Side-chain chemistry of a minibinder against rat asparagine synthetase

This site on the glutamine amidotransferase type-2 domain of rat asparagine synthetase posed a mixed chemical problem. A binder had to cover leucine, methionine and phenylalanine side chains spread over a helix and a neighbouring strand, while accommodating the backbone groups and charged residues beside them.

Target sequence: CGIWALFGSDDCLSVQCLSAMKIAHRGPDAFRFENVNGYTNCCFGFHRLAVVDPLFGMQPIRVRKYPYLWLCYNGEIYNHKALQQRFEFEYQTNVDGEIILHLYDKGGIEKTICMLDGVFAFILLDTANKKVFLGRDTYGVRPLFKALTEDGFLAVCSEAKGLVSLKHSTTPFLKVEPFLPGHYEVLDLK

Starting 75-residue binder: EKKLSYSELVAVLMAIVYFNPYNKELIDKLHKEVIKNIDVEKHLDEAKEFLKQYFSPKTVDKIAKRFKKWLKENQ

The two are predicted to dock like this:
């Protein structure tokens, strides 16, 4: 799977969509691009192989219980069923990453990261609190790259090549860098 | 701002029509970016070839077929 997100871009939607398509080799059978209503220049891209249940397997992951949360996730959460049973969470999808939404809503990002056992990279948007969270597993098995410009444009992608076409003449990206393994980051939306 | 070629603009619209058919607002916004200056049918073959860089030939054929139907319904 490939995940991609952009927050605060002034590129047109066609450029944003094309940039998201550039990581299609991570999943050439399915592609999804979503702009976030009510937020100019917030969008997500996702690639994967085709599955039997595409509605519940496509990202961004959203559940009706938390309409303010948008999640793009690549990985495997080994303990998701144990956590689901422990806290009696009711799932709406068949994706293990849904556990991230439930844990975040219950106890926030720090407790979420501490409770997860797996390999993962994720991008979580909370529109109610106007925050973006990035997270990556301790060993960095799933890749994640970010670019943050001085003017506050944030771009995040599974691969660096998904970020380079977004370079903007008025606010050039300072650098594309790997997101550190075993870390999470909290960024405010402007 | 980076500008896309006409075939790239058409290719993006084709992909979104196929993969995100229920997101009418997104499709409309992308369509408006395309129709300003472009004869879409003139660029279909080039756009189809462009999409093969990202998707399998079978998937690209399905994208193109869906897009031709969409054009008739929206033109």
């Amino acid at each position: 799977c490939g995940i991609w997100a952009l927050f605060g871009s002034d590129d047109c939607l066609s450029v944003q969509c094309l940039s998201a398509m550039k990581i299609a080799h991570r999943g050439p059978d399915a592609f999804r691009f979503e702009n976030v209503n009510g937020y100019t220049n917030c969008c997500f891209g996702f690639h994967r192989l085709a599955v039997v249940d595409p509605l519940f397997g496509m990202q961004p992951i959203r559940v009706r219980k938390y309409p303010y949360l948008w999640l793009c996730y690549n990985g495997e959460i080994y303990n998701h069923k144990a956590l689901q049973q422990r806290f009696e969470f009711e799932y709406q999808t068949n994706v293990d990453g849904e556990i991230i939404l439930h844990l975040y809503d219950k106890g926030g990002i720090e407790k979420t990261i501490c409770m997860l056992d797996g390999v993962f990279a994720f991008i979580l948007l909370d529109t109610a609190n106007k925050k973006v969270f990035l997270g990556r597993d301790t060993y960095g098995v799933r890749p994640l790259f970010k670019a943050l410009t001085e003017d506050g444009f944030l771009a995040v992608c599974s691969e660096a090549k998904g970020l380079v076409s977004l370079k903007h003449s008025t606010t050039p990206f300072l650098k594309v860098e790997p997101f550190l393994p075993g870390h999470y980051e909290v960024l405010d939306l402007k | 701002e980076k500008k896309l070629s006409y075939s790239e603009l058409v290719a993006v619209l084709m992909a979104i029509v196929y993969f995100n058919p229920y997101n009418k607002e997104l499709i409309d916004k992308l369509h408006k970016e395309v129709i300003k200056n472009i004869d879409v049918e003139k660029h279909l073959d080039e756009a189809k070839e462009f999409l093969k860089q990202y998707f399998s030939p079978k998937t690209v054929d399905k994208i193109a077929k869906r897009f031709k139907k969409w054009l008739k319904e929206n033109q």

In the starting model, binder Leu4, Val12, Ala15, Ile16, Leu30, Phe50 and Tyr54 lay against the target helix, Phe19 and Asn20 met the strand, and Phe55 spanned both. Each mutant was compared with its parent, the best design up to that point. All structures and effects here are computed predictions, untested at the bench. Residues belong to the binder unless marked as the target's.

1. Glu25Asp was predicted to be tolerated, without benefit, so the parent stayed. This second-helix residue grazed target Asn37 as glutamate and target Asn35 as aspartate, suggesting that it had little to lose from being shortened.

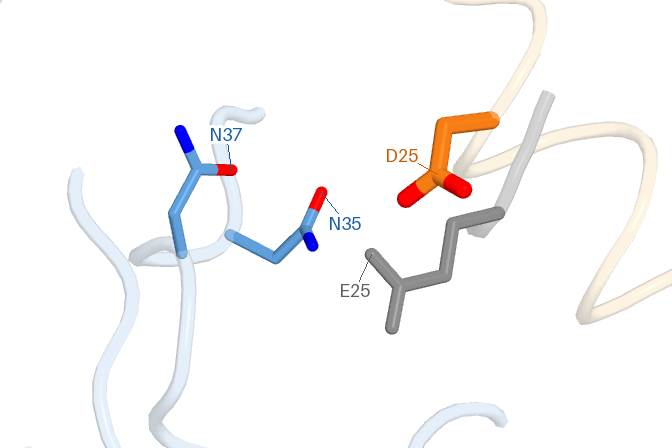
Glu25Asp, with the old side chain in gray, the new one in orange, and target Asn35 and Asn37 in blue. The close-ups each come from a single predicted structure, whose polar contacts are dashed; the text counts only contacts that most of the models share.

2. Glu33Gln left predicted affinity about level and was not kept. Glutamate had rested on target Cys12 and Leu13, hydrogen bonding to the backbone of target Leu13 and Ser14 and to that serine's side chain. Glutamine only brushed the serine, so this tidy network apparently contributed less than its appearance suggested.

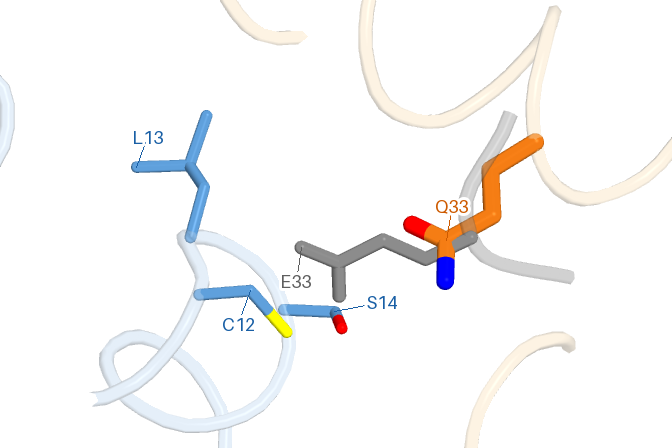
Glu33Gln beside target Cys12, Leu13 and Ser14.

3. Glu1Leu was expected to neither help nor hurt, and the parent remained. The terminal glutamate had no steady partner, and leucine just reached target Asp10, which offers a hydrophobic side chain little.

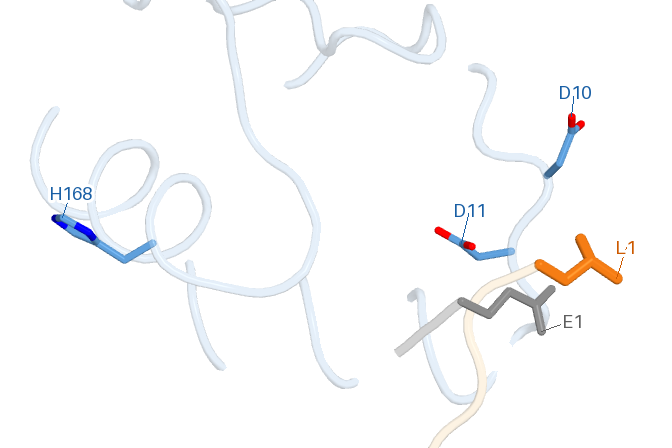
Glu1Leu with target Asp10, Asp11 and His168.

4. Phe19Leu with Phe50Leu was predicted to weaken binding greatly and was dropped. In the first helix, residue 19 shifted from target Ala30 and Phe31 to target Phe31 and Phe33. In the third, residue 50 lost its hold on target Leu18. Smaller side chains plausibly covered these surfaces less well, but the loss could not be divided between them.

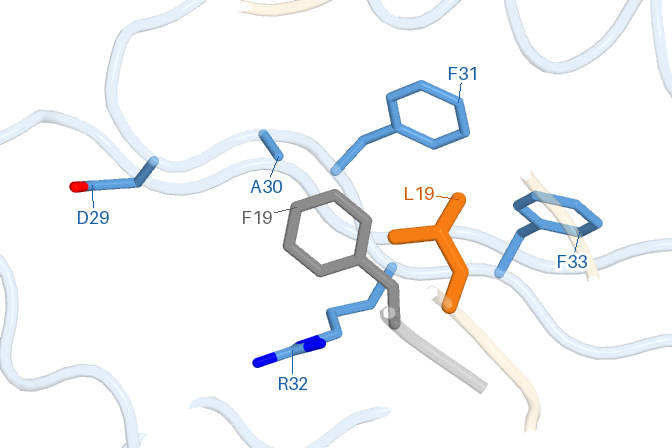
Phe19Leu along the target strand from Asp29 to Phe33.

5. Phe19Tyr with Asn23Tyr was expected to hurt, and the parent stayed. Tyr19 kept the ring's contacts with target Ala30 and Phe31. Loop residue 23 exchanged its hydrogen bond to target Glu34 for one to target Arg32 and leaned on both, while Leu30 lost target Leu13 and Cys17. Either the added hydroxyl at 19 or the bulk at 23 may have disturbed the fit.

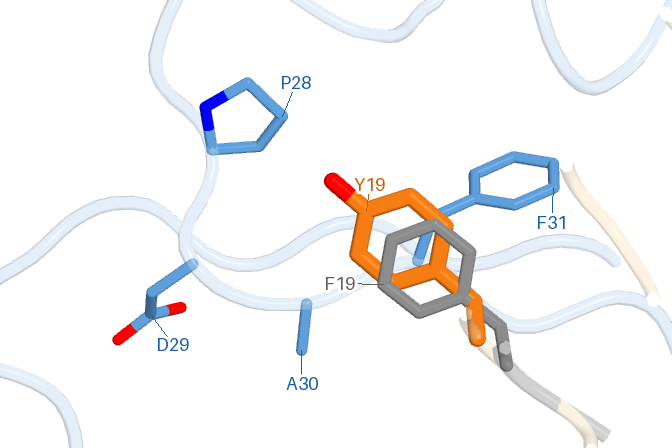
Phe19Tyr with target Pro28, Asp29, Ala30 and Phe31.

6. With Tyr54Ile, predicted affinity probably fell, and the replacement was set aside. The third-helix tyrosine had covered target Met21 and Lys22. Isoleucine kept the methionine, traded the lysine for target Ala24, and formed a backbone hydrogen bond with target Gly27. That bond seemingly did not repay the loss of the ring.

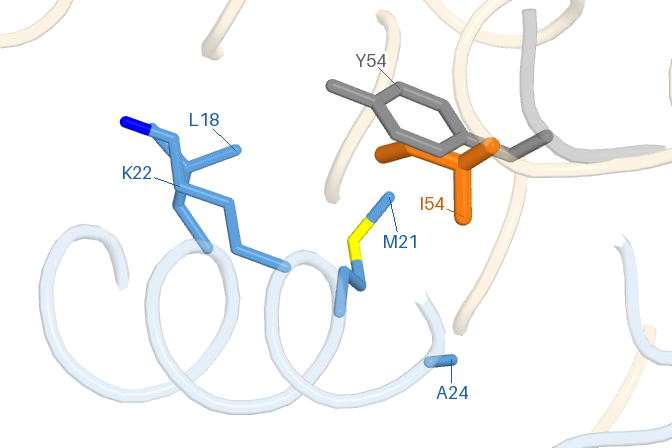
Tyr54Ile facing target Leu18, Met21, Lys22 and Ala24.

7. Glu33Leu with Phe50Tyr was predicted to be very damaging and was discarded. Leucine could not make glutamate's hydrogen bonds, while Tyr50 still lay on target Leu18. Ala15 and Ile16 also lost contacts with the target helix. Since glutamine had shed the same bonds harmlessly, a nonpolar residue at 33 or a poorly accommodated hydroxyl at 50 seemed a likelier cause.

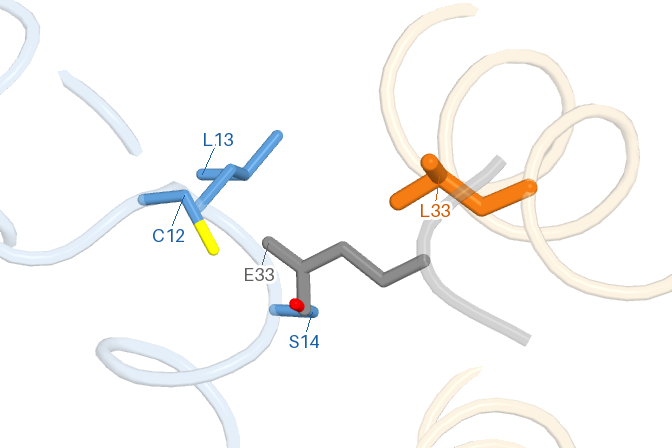
Glu33Leu beside target Cys12, Leu13 and Ser14.

8. Glu33Asp was predicted to be tolerated but did not displace the parent. The shorter acid made no steady target contact, again suggesting that the bonds to target Leu13 and Ser14 were dispensable.

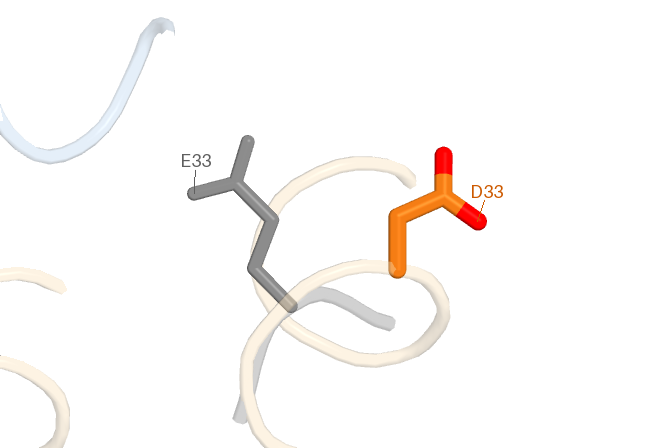
Glu33Asp, with the old binder overlaid on the new pose and no target residue near enough to draw.

9. Phe19Val was predicted to weaken binding and was rejected. Valine kept target Phe31 and gained a hydrogen bond from its backbone to target Arg32, but no longer covered target Ala30. This single replacement pointed to a real role for Phe19, probably because a broad ring covers more of the strand.

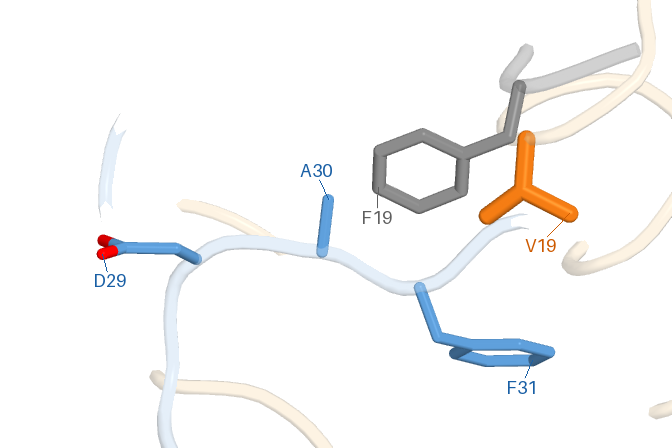
Phe19Val against target Asp29, Ala30 and Phe31.

10. Lys29His made no clear difference to predicted affinity, so lysine stayed. Both side chains leaned on target Leu13 from the second helix, the imidazole apparently substituting adequately for lysine's methylene chain.

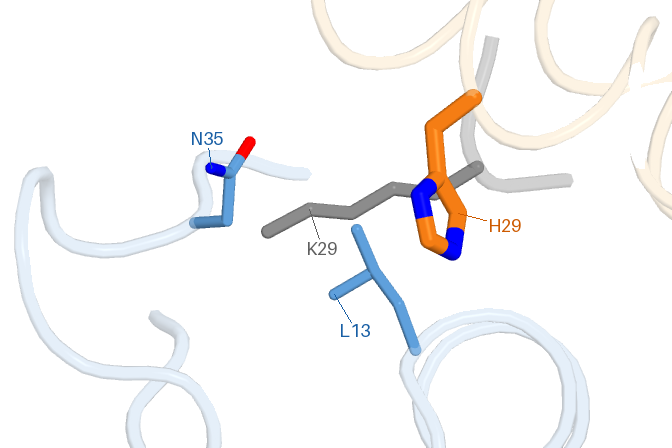
Lys29His near target Leu13 and Asn35.

11. Phe55Trp was predicted to strengthen binding, and this mutant became the parent. The loop residue retained target Met21, Pro28 and Phe31 and added target Ala24, while Ile16 also gained target Phe31. The larger indole probably filled the nonpolar space between the target's helix and strand more completely.

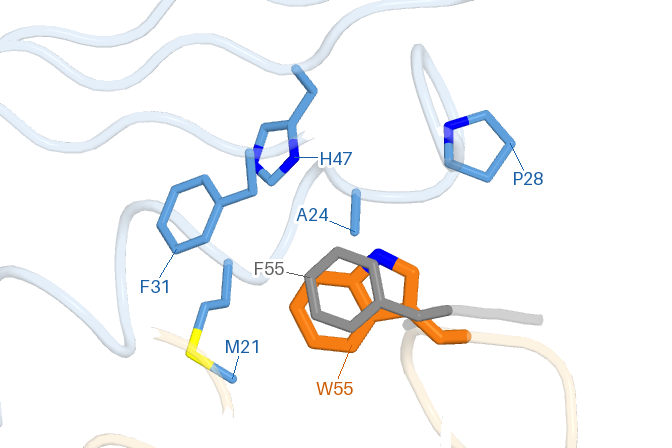
Phe55Trp among target Met21, Ala24, Pro28, Phe31 and His47.

12. With Tyr54Val, predicted affinity fell sharply, and the Trp55 parent was retained. Valine lost the packing against target Met21 and Lys22, making only the backbone bond to target Gly27 seen with isoleucine. Both residues are beta-branched, which may fit this helical position poorly, and valine also has less reach.

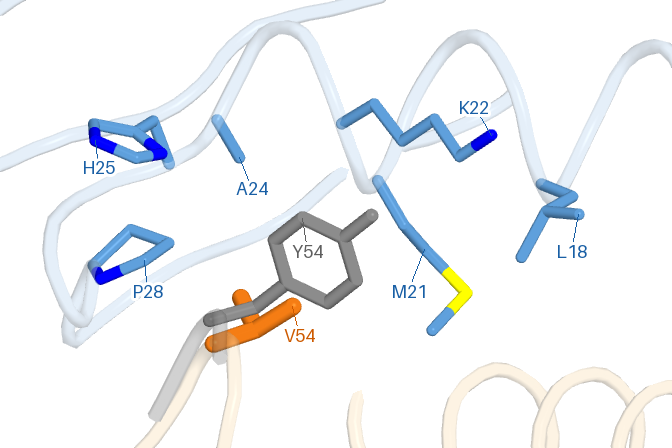
Tyr54Val with target Leu18, Met21, Lys22, Ala24, His25 and Pro28.

13. Lys2Arg with Tyr54Leu was predicted to be roughly neutral and was not adopted. Residue 2 stayed peripheral, skimming target Val15 instead of target Lys167 and His168. Leu54 held target Met21 but gave up target Lys22. Unless arginine masked a cost, position 54 could do without a ring, with leucine's shape suiting it better than beta-branching.

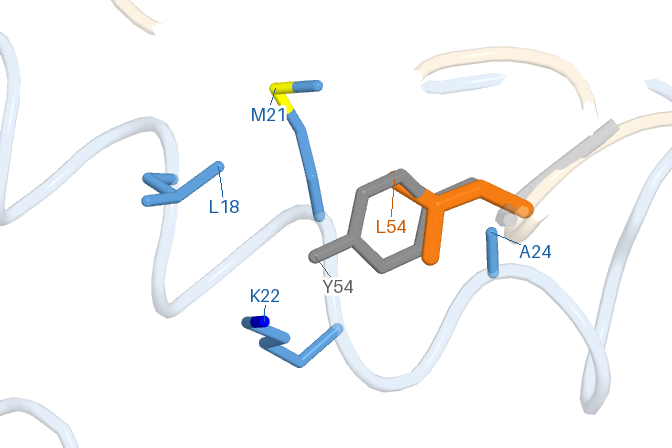
Tyr54Leu opposite target Leu18, Met21, Lys22 and Ala24.

14. Val12Gln with Trp55Leu was expected to hurt severely and was abandoned. The binder could not be placed reliably, so there were no new contacts to interpret. Val12 had sat on target Cys17 and Leu18, where burying an amide would probably be costly, and leucine offered much less surface than Trp55. Either could have contributed.

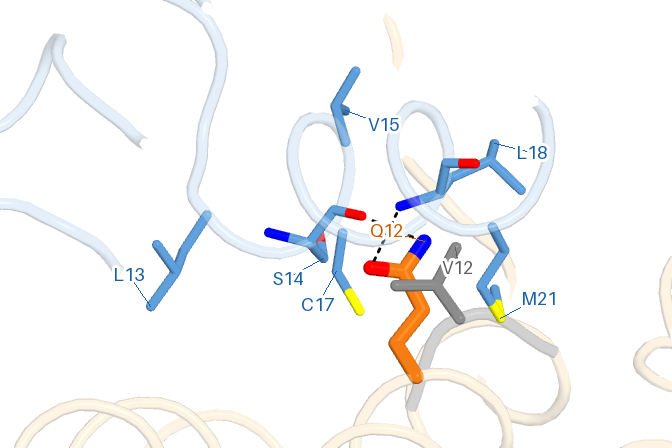
Val12Gln with nearby target residues, including Cys17, Leu18 and Met21.

15. Leu4Arg with Trp55Ala was predicted to be highly damaging, leaving the parent in place. Arg4 still touched target Val15 and Leu18 and hydrogen bonded to target Thr170, but brought its positive charge near target Lys22. Ala55 merely grazed target Gly27 and Pro28. Repulsion and the vacated indole site were both plausible causes.

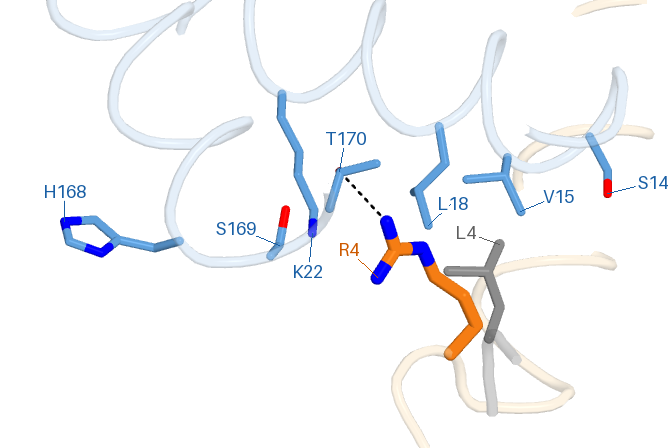
Leu4Arg with surrounding target residues, including Val15, Leu18, Lys22 and Thr170.

16. Glu25Gln with Tyr54Trp left predicted binding about the same, and neither was kept. Residue 25 lost the hydrogen bond it made to target Asn37 in this parent. Trp54 added target Leu18 and Ala24 to tyrosine's contacts, but Trp55 lost target Phe31, so gains and losses may have cancelled.

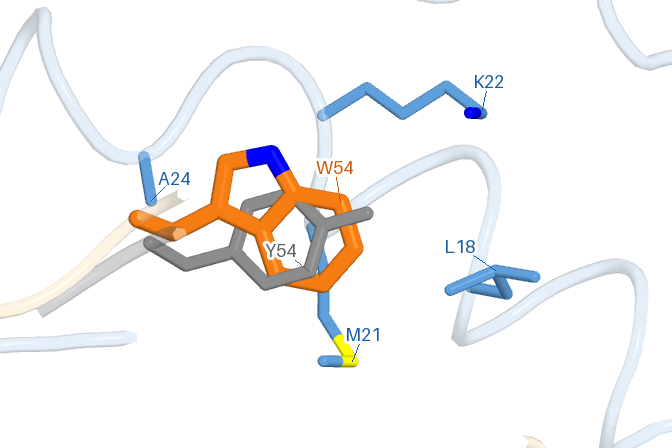
Tyr54Trp against target Leu18, Met21, Lys22 and Ala24.

17. Lys2Arg with Lys29Arg was predicted to be advantageous, and both entered the parent. Arg2 only skimmed target Lys167, whereas Arg29 preserved the packing on target Leu13 and added a hydrogen bond to target Asn35. The longer reach of Arg29 offered the more obvious explanation, although neither replacement was tried alone.

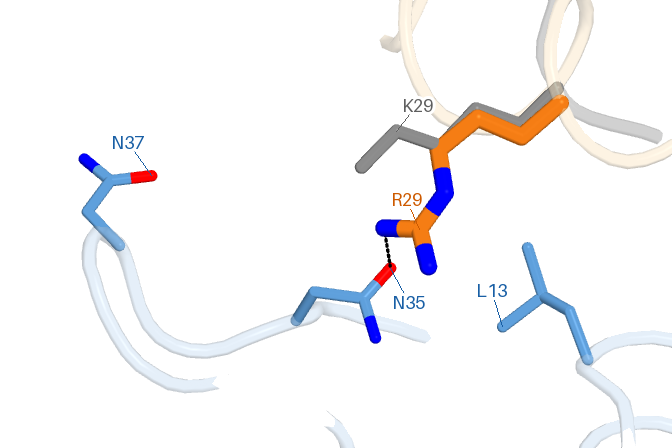
Lys29Arg with target Leu13, Asn35 and Asn37.

18. With Ile35Ser, predicted affinity rose slightly, and the replacement was kept. Neither side chain at this second-helix position touched the target steadily. Elsewhere, Val12 gained target Met21, Leu30 lost target Cys17, and Glu33 shifted its packing, but the contacts did not clearly explain the gain.

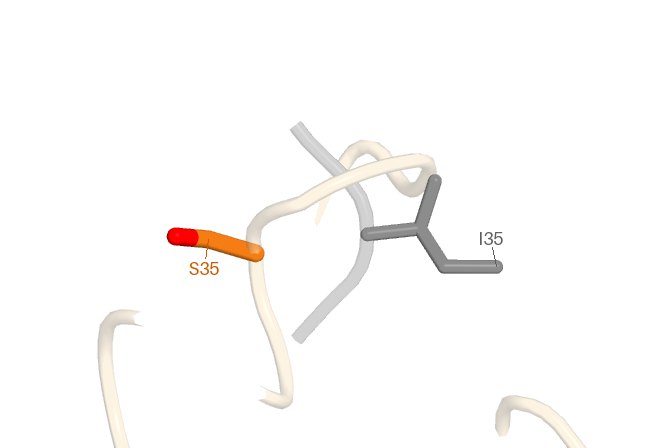
Ile35Ser, with the old binder superimposed on the new pose and no target residue close enough to show.

The best design carried Lys2Arg, Lys29Arg, Ile35Ser and Phe55Trp. Its interface was modelled with confidence, and it was predicted to bind far better than the starting design.

Final sequence: ERKLSYSELVAVLMAIVYFNPYNKELIDRLHKEVSKNIDVEKHLDEAKEFLKQYWSPKTVDKIAKRFKKWLKENQ

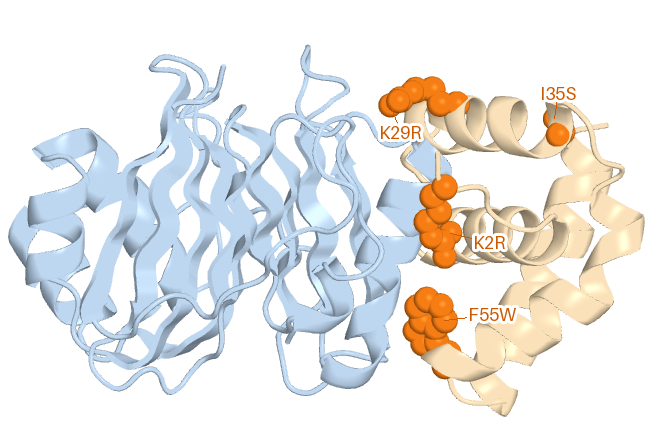
The whole final complex, with the target in pale blue, the binder in pale orange, and the side chains changed from the start as orange spheres.

Overall, the predictions favored broad nonpolar coverage of the target's helix and strand. The clearest preferences were tryptophan at 55, against target Met21, Ala24, Pro28 and Phe31, and phenylalanine at 19, over target Ala30 and Phe31. Position 54 suited tyrosine, with leucine and tryptophan tolerated in double mutants. Leu4, Val12, Ala15, Ile16, Leu26, Leu30 and Phe50 completed the hydrophobic face, though their individual contributions were not isolated.

Among polar contacts, the favored design kept Asn20 bonded to the target strand's backbone and had an arginine at 29 reaching target Asn35, while position 33 accepted glutamate, glutamine or aspartate. The predictions argued against valine at 19 and beta-branched residues at 54. With less certainty, because the replacements came in pairs, they also disfavored shrinking residue 55, altering Phe50, putting tyrosine at 19 or 23 or leucine at 33, adding polarity at 12, and placing a positive charge at 4 near target Lys22.